Stepwise mutation of a nanobody against an ABM domain-containing protein

The target is an ABM domain-containing protein from Gammaproteobacteria.

Target sequence: MKQSIFVTAELKMNINQPREQVMQAIEQFCLDMQSEEGCLQAIATFDDKAPQRVILWEQYQDRAAIDAHFSMPHTQAFIASEVAELVQAFETQQGVKS

Starting nanobody, numbered sequentially rather than by an antibody scheme: DVQLVESGGGLVQPGGSLRLSCAASGFTINDYFMGWFRQAPGKEREFIGAILRHVGTTFYAVSEKGRFTISRDNSKNTLYLQMNSLRPEDTAVYYCAASSDYSRDESAVDYWGQGTLVTVSS

Computed backbone of the complex, before any changes:
Amino acid sequence: MKQSIFVTAELKMNINQPREQVMQAIEQFCLDMQSEEGCLQAIATFDDKAPQRVILWEQYQDRAAIDAHFSMPHTQAFIASEVAELVQAFETQQGVKS
Amino acid sequence: DVQLVESGGGLVQPGGSLRLSCAASGFTINDYFMGWFRQAPGKEREFIGAILRHVGTTFYAVSEKGRFTISRDNSKNTLYLQMNSLRPEDTAVYYCAASSDYSRDESAVDYWGQGTLVTVSS
């Protein structure tokens, strides 16, 4: 069985735009990601204690799906919009169960 | 042994262009997040930009957008930084970096080059 890949990404919302508009853009990006064939999950969560911090909780079928995600027009448009900066990202898998 | 060796630094006039190279050995650059940092005299080392493994999407610090371009040549295992419209404020030691995860934080870098000095005279 193929093991899916989880991506946890930290974004920092830019303060040059109204926060509600930036949040809406990030949520729309997650909806666009959910439309990708190889994307199994895309959820944004927002940090009340650090208001610019957003965590994206993503899951992909395989490496090819991650590569396809970065080639998508909606991904390129989101990056070009500069509503948020990518701070860091981790790729992980579920642990092997004994 | 892993090595990153930067080259291409030097003296350039304001408004000029320069291309830095970073030759990697001991690993395949396509399998890592490759990036550039710089350190101006008396300042903290700062992130310039990075190129993602495989697909090669690039990310840049906001202050450098539009002037700098990161690229790689996997057949030569070499990372590049094209710098245009150079200003005196760009004077710094430029470092090549490799990491297993994407991060703008220098503490996440696994391997550093020795640095190459770029001087932009006013």

All structures, and the effect of every mutation, come from computational prediction rather than measurement.

Step 1. The nanobody receives lysine in place of Arg53, a CDR2 residue that forms a salt bridge with target Glu91 and lies near the like charge of target Arg63. The predicted effect is neutral. Lysine keeps both electrostatic relationships, which probably makes the two cations interchangeable here. The starting design remains the parent sequence, which is replaced only when a step improves on it.

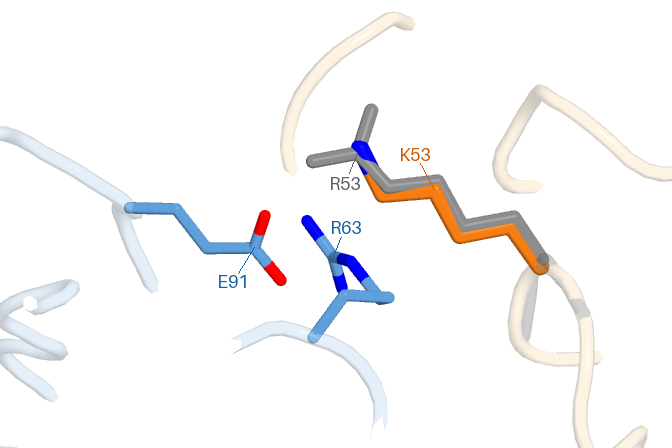
Lysine (orange) in place of binder Arg53 (gray), with target Arg63 and Glu91 in blue. The close-ups each come from a single predicted structure, whose polar contacts are dashed; the text goes by what most predictions agree on, which may be fewer bonds.

Step 2. Tyrosine in place of Arg53 is combined with leucine in place of Tyr102. Arg53 pairs with target Glu91, while Tyr102, in CDR3, lies along target strand residues Leu86, Val87 and Gln88, hydrogen-bonds to the Leu86 backbone and makes a main-chain hydrogen bond with Ala89. The modelled interface deteriorates sharply, and the nanobody can no longer be placed reliably. Loss of the tyrosine's fit against the strand is a plausible cause, although the two mutations are not separated.

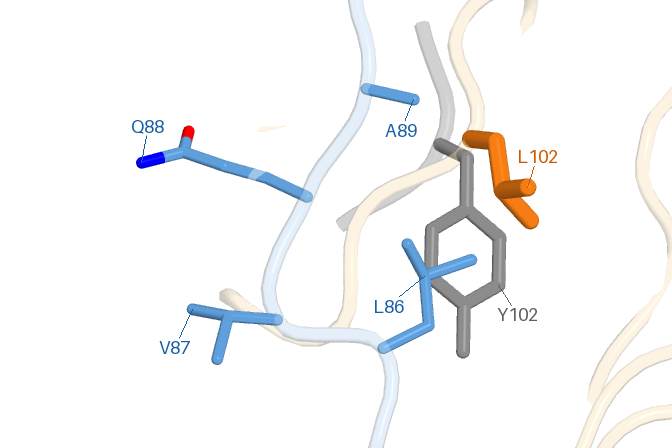
Leucine in place of binder Tyr102, with target Leu86, Val87, Gln88 and Ala89.

Step 3. Threonine goes in place of Leu52, a CDR2 residue resting against Phe70 on a target helix. The modelled interaction is essentially unchanged. Thr52 still touches Phe70, and its neighbours gain contacts: His54 with target Asp67, Val55 with target Ser71, and Thr57 with the Phe70 backbone through a hydrogen bond. These gains may offset the smaller nonpolar surface of threonine. Leu52 is retained.

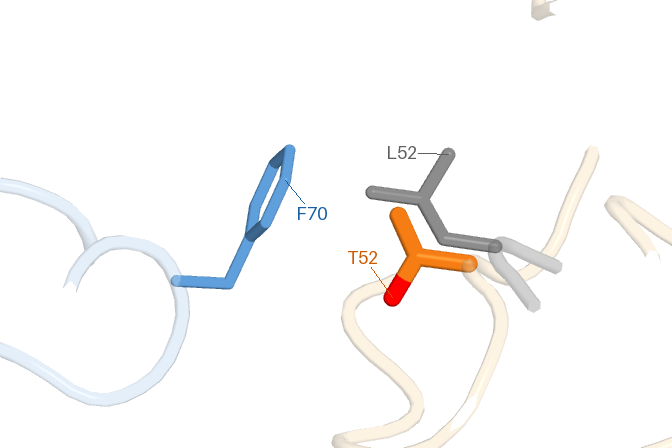
Threonine in place of binder Leu52, with target Phe70.

Step 4. This step puts serine in place of Arg53, the partner of target Glu91, and glycine in place of His54, which leans on target Arg63. The modelled interface neither improves nor deteriorates. Neither new residue keeps a steady contact with the target, so the original side chains appear to contribute little on balance. Attraction to Glu91 may be largely cancelled by repulsion from Arg63.

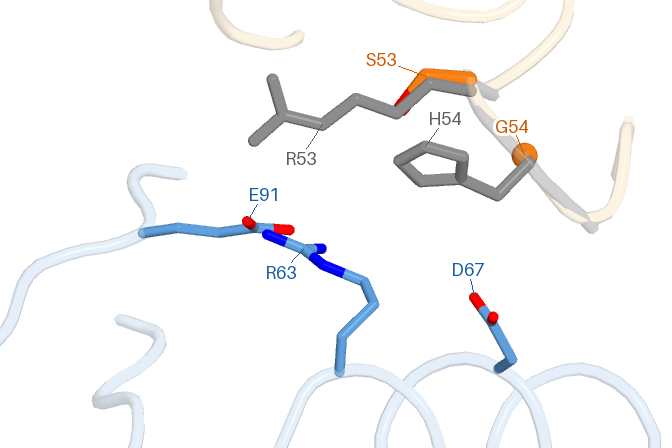
Serine and glycine in place of binder Arg53 and His54, with target Arg63, Asp67 and Glu91.

Step 5. Asparagine in place of Arg53 accompanies phenylalanine in place of Arg104. The first arginine pairs with target Glu91; the second, in CDR3, contacts target Val87 and hydrogen-bonds to the backbones of Leu86 and Val87. The pair is predicted to destabilize the complex severely, leaving no dependable binding geometry. Since Arg53 was dispensable in step 4, suspicion falls on position 104, where a phenyl ring offers none of arginine's polar groups, but that mutation is not tested alone.

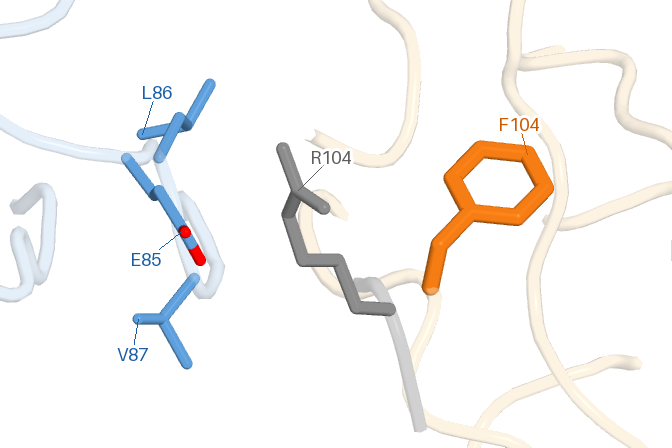
Phenylalanine in place of binder Arg104, overlaid on the parent pose, with target Glu85, Leu86 and Val87.

Step 6. The mutations are tryptophan in place of Arg53, next to target Arg63 and Glu91, and leucine in place of Asp101, a CDR3 residue lying against target Phe90. The modelled interaction gets weaker, and the pose is too uncertain to assign new contacts. Exchanging two charged residues for bulky hydrophobic ones may suit this partly charged surface poorly, though either mutation or both could be responsible.

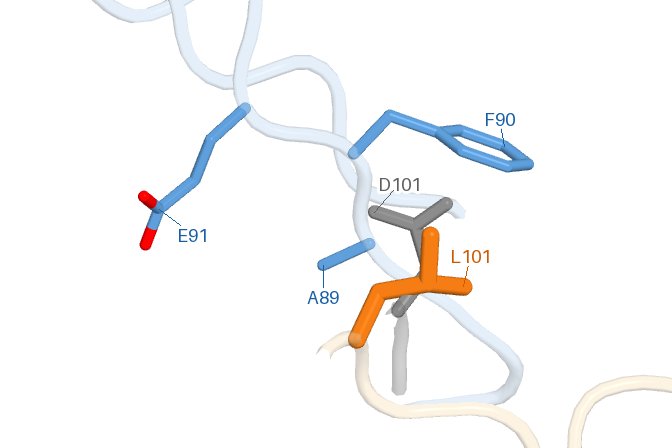
Leucine in place of binder Asp101, with target Ala89, Phe90 and Glu91.

Step 7. The binder takes aspartate in place of Val55, which touches target Asp67 and Phe70, and phenylalanine in place of Tyr102, which runs along target Leu86 to Ala89. The predicted effect is strongly negative, and no well-defined complex emerges. Each mutation has a possible cost: aspartate brings negative charge toward Asp67 and an aromatic ring, while phenylalanine lacks the hydroxyl that probably bonds to the Leu86 backbone. Their shares cannot be distinguished.

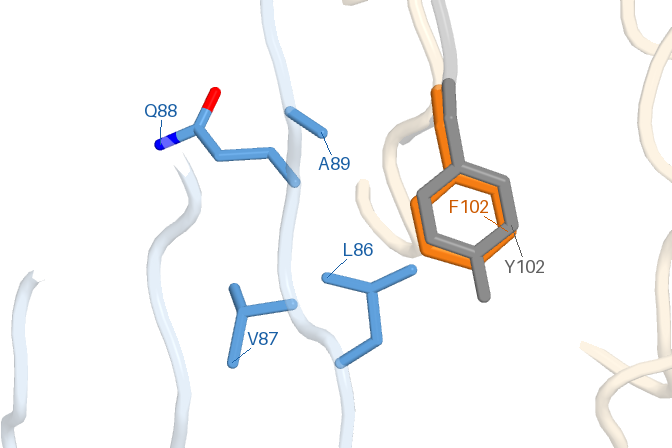
Phenylalanine in place of binder Tyr102, with target Leu86, Val87, Gln88 and Ala89.

Step 8. Glutamate in place of Asp101 lengthens the acidic side chain that meets target Phe90. The modelled interface holds steady. Glu101 keeps the same contact and the same charge, suggesting that there is room for an extra methylene group but little to gain from it.

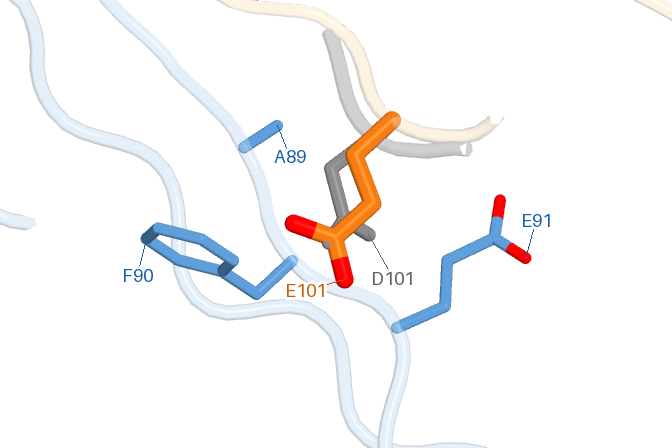
Glutamate in place of binder Asp101, with target Ala89, Phe90 and Glu91.

Step 9. Arginine is introduced in place of Val55, the CDR2 residue seated against target Asp67 and Phe70. The modelled interaction gets much weaker, and the nanobody has no settled position on the target. Although arginine could in principle pair with Asp67, the site seems to prefer a compact nonpolar side chain, a reading also consistent with the aspartate in step 7.

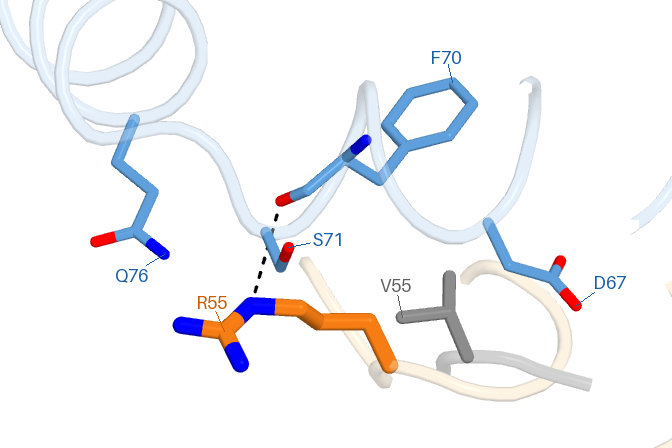
Arginine in place of binder Val55, with target Asp67, Phe70, Ser71 and Gln76.

Step 10. The mutation is glutamine in place of Ser103, a CDR3 residue that only grazes target Val87 and Gln88. It is predicted to destabilize the complex greatly, and the binding mode becomes uncertain. The serine's slight contacts do not explain so large an effect. Because it sits between binder Tyr102 and Arg104, a longer side chain may disturb their alignment with the target strand.

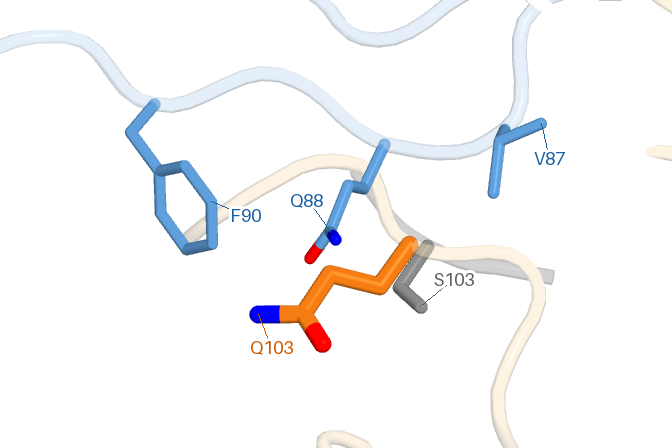
Glutamine in place of binder Ser103, with target Val87, Gln88 and Phe90.

Step 11. Phenylalanine in place of Asp101 puts an aromatic ring at the position that contacts target Phe90. The predicted stability of the complex stays about the same. Phe101 also rests on Phe90 and finds no additional partner, so removing the negative charge and adding nonpolar surface apparently bring no net benefit.

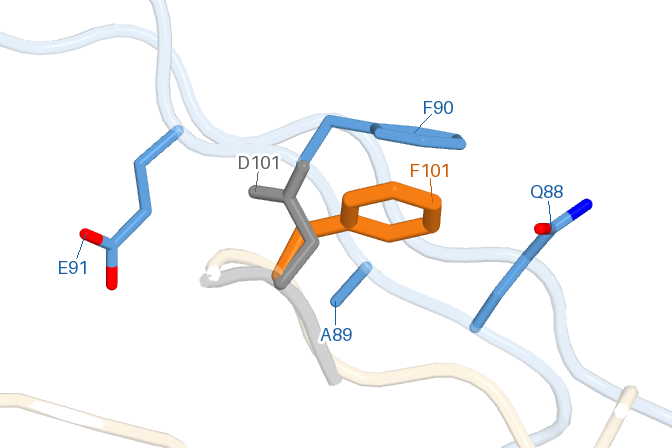
Phenylalanine in place of binder Asp101, with target Gln88, Ala89, Phe90 and Glu91.

Step 12. Proline goes in place of Arg53, removing the positive charge near target Glu91 and Arg63. The predicted effect is negligible. Pro53 has no persistent target contact, and binder Arg104 loses its hydrogen bond to the backbone of target Leu86. As in step 4, the Glu91 salt bridge looks expendable, and this one Arg104 bond may be too.

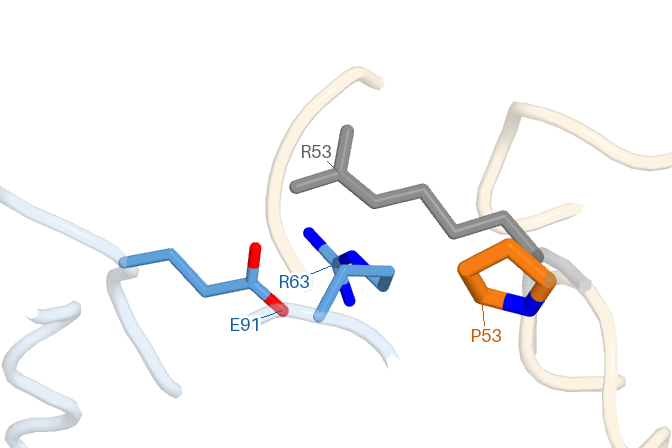
Proline in place of binder Arg53, with target Arg63 and Glu91.

Step 13. Isoleucine in place of Leu52, which contacts target Phe70, is paired with asparagine in place of Tyr102, which contacts target Leu86 to Ala89. The modelled interface deteriorates badly, and no new contacts can be read with confidence. Position 52 tolerated threonine, whereas all three variants lacking Tyr102 fare very poorly. That pattern suggests a need for tyrosine's ring and hydroxyl, although each of those variants carries a second mutation.

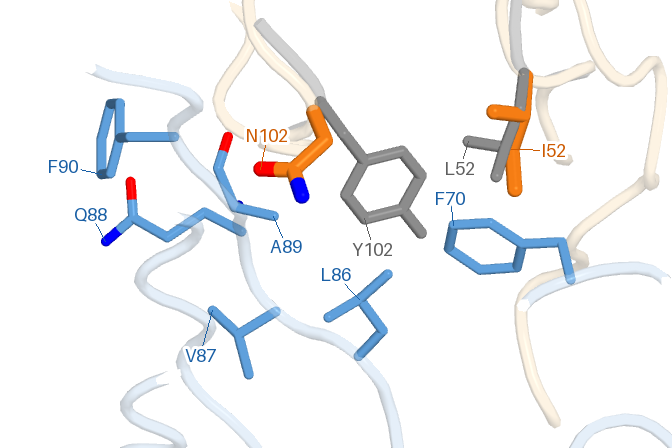
Isoleucine and asparagine in place of binder Leu52 and Tyr102, overlaid on the parent pose, with target Phe70 and Leu86 to Phe90.

Step 14. Leucine is placed in CDR2 in place of Thr57, another residue bearing on target Phe70. The predicted effect is negative, and the nanobody's orientation becomes unreliable. Leucine is more hydrophobic but also larger, and it may crowd a ring already flanked by binder Leu52 and Val55. The parent sequence is still the starting design.

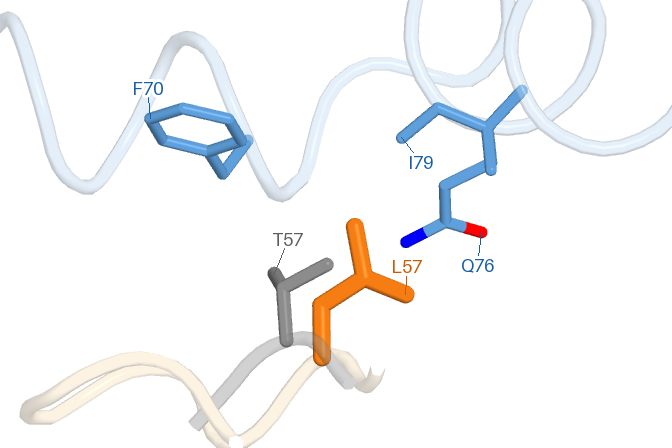
Leucine in place of binder Thr57, with target Phe70, Gln76 and Ile79.

Step 15. Arginine in place of Asp101 reverses the charge of the side chain lying against target Phe90. The modelled interface improves. Arg101 preserves that contact and adds a hydrogen bond to target Gln88. Since glutamate and phenylalanine were neutral here, the gain probably comes from combining reach with a hydrogen-bond donor, rather than from size or loss of the acid alone. This variant becomes the parent sequence.

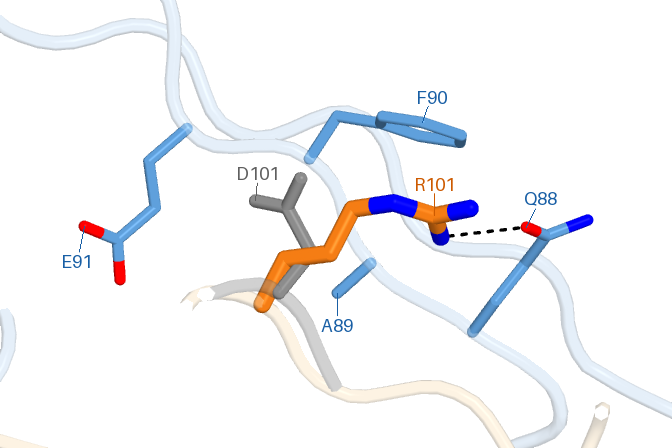
Arginine in place of binder Asp101, with target Gln88, Ala89, Phe90 and Glu91.

Step 16. Aspartate goes in place of Gly56, a CDR2 residue with no consistent target contact. The modelled interaction gets stronger. Asp56 does not engage the target either, but two contacts seen in the starting design are regained: binder His54 with target Arg63, and binder Thr57 with target Phe70. The benefit is probably indirect, perhaps because replacing a flexible glycine steadies the loop. Asp56 joins Arg101 in the parent sequence.

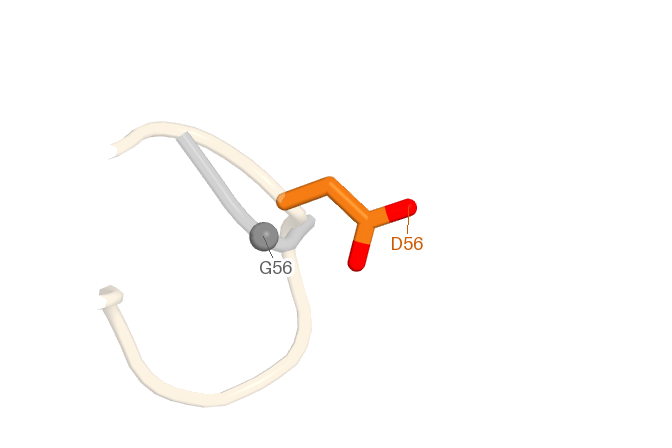
Aspartate in place of binder Gly56, with no target residue near enough to be drawn.

Step 17. Tryptophan in place of Thr57 is combined with asparagine in place of Arg104. Thr57 touches target Phe70, and Arg104 now forms a salt bridge with target Glu85 alongside its contacts with Leu86 and Val87. The modelled interface deteriorates steeply, with no trustworthy arrangement of the two chains. Tryptophan may crowd the helix, as proposed for leucine, while asparagine lacks the charge and length to pair with Glu85. The effects are not separable, and neither mutation is kept.

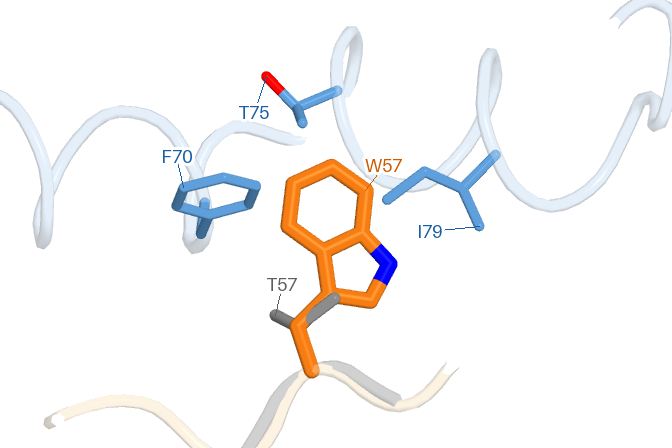
Tryptophan in place of binder Thr57, overlaid on the parent pose, with target Phe70, Thr75 and Ile79.

Step 18. Glycine in place of Ser103 removes the side chain from a residue that lightly brushes target Val87 and Gln88. The predicted effect is strongly negative, and the complex has no clear geometry. With both a larger and a smaller residue disfavored, serine probably helps shape CDR3, and glycine may leave the loop too flexible to line up with the target strand.

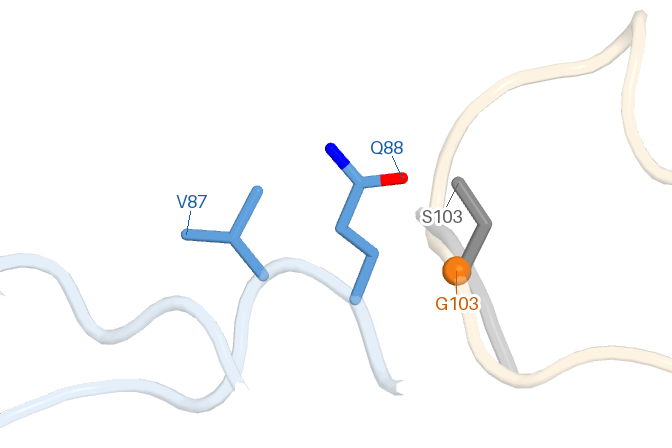
Glycine in place of binder Ser103, overlaid on the parent pose, with target Val87 and Gln88.

Step 19. Histidine in place of Phe33, a CDR1 residue in marginal contact with target Glu91, accompanies lysine in place of Arg53, the salt-bridge partner of that glutamate. Together they are predicted to stabilize the complex. His33 makes no lasting target contact, and Lys53 keeps both the salt bridge and the proximity to target Arg63, so the contacts do not explain the gain. Lysine alone was neutral in step 1, but in a different parent sequence, so the benefit could lie with His33 or with the combination. Both mutations are kept.

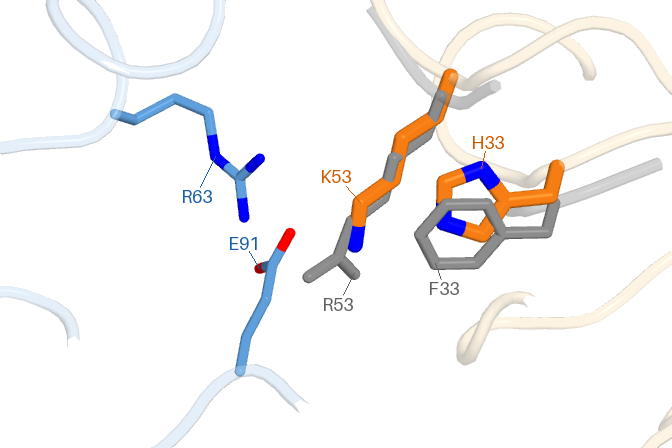
Histidine and lysine in place of binder Phe33 and Arg53, with target Arg63 and Glu91.

The best design is the product of step 19, which differs from the start by His33, Lys53, Asp56 and Arg101. Its modelled interaction is much stronger than that of the starting nanobody, and its interface is predicted with confidence.

Final sequence: DVQLVESGGGLVQPGGSLRLSCAASGFTINDYHMGWFRQAPGKEREFIGAILKHVDTTFYAVSEKGRFTISRDNSKNTLYLQMNSLRPEDTAVYYCAASSRYSRDESAVDYWGQGTLVTVSS

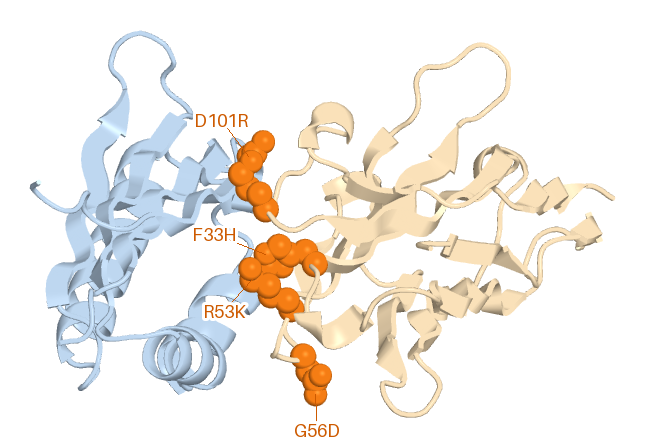
The whole final complex, with the target in pale blue, the binder in pale orange and the side chains that differ from the start as orange spheres.

The predictions favor a binder that engages both the target strand from Glu85 to Glu91 and the helical surface around Phe70. Along the strand, CDR3 supplies main-chain hydrogen bonds and does best with tyrosine at 102, serine at 103 and arginine at 104, whose charge complements target Glu85. Of these three, only Ser103 is tested in isolation. Binder position 101 accepts varied side chains against target Phe90, but the favored one is arginine, a long donor that also reaches Gln88. Binder Phe59, against target Ile79 and Leu86, and framework Val62, against target Glu85, add packing that is not probed by mutation.

Around target Phe70, the predictions favor modestly sized, uncharged CDR2 side chains: leucine or threonine at 52, valine at 55 and threonine at 57, supported by a non-contacting aspartate at 56. Binder positions 53 and 54 appear permissive, although the best design pairs Lys53 with His33. The changes to avoid, on this modelled evidence, are charge at 55, added bulk at 57, tryptophan at 53 together with leucine at 101, and substitutions within the binder's Tyr102 to Arg104 segment.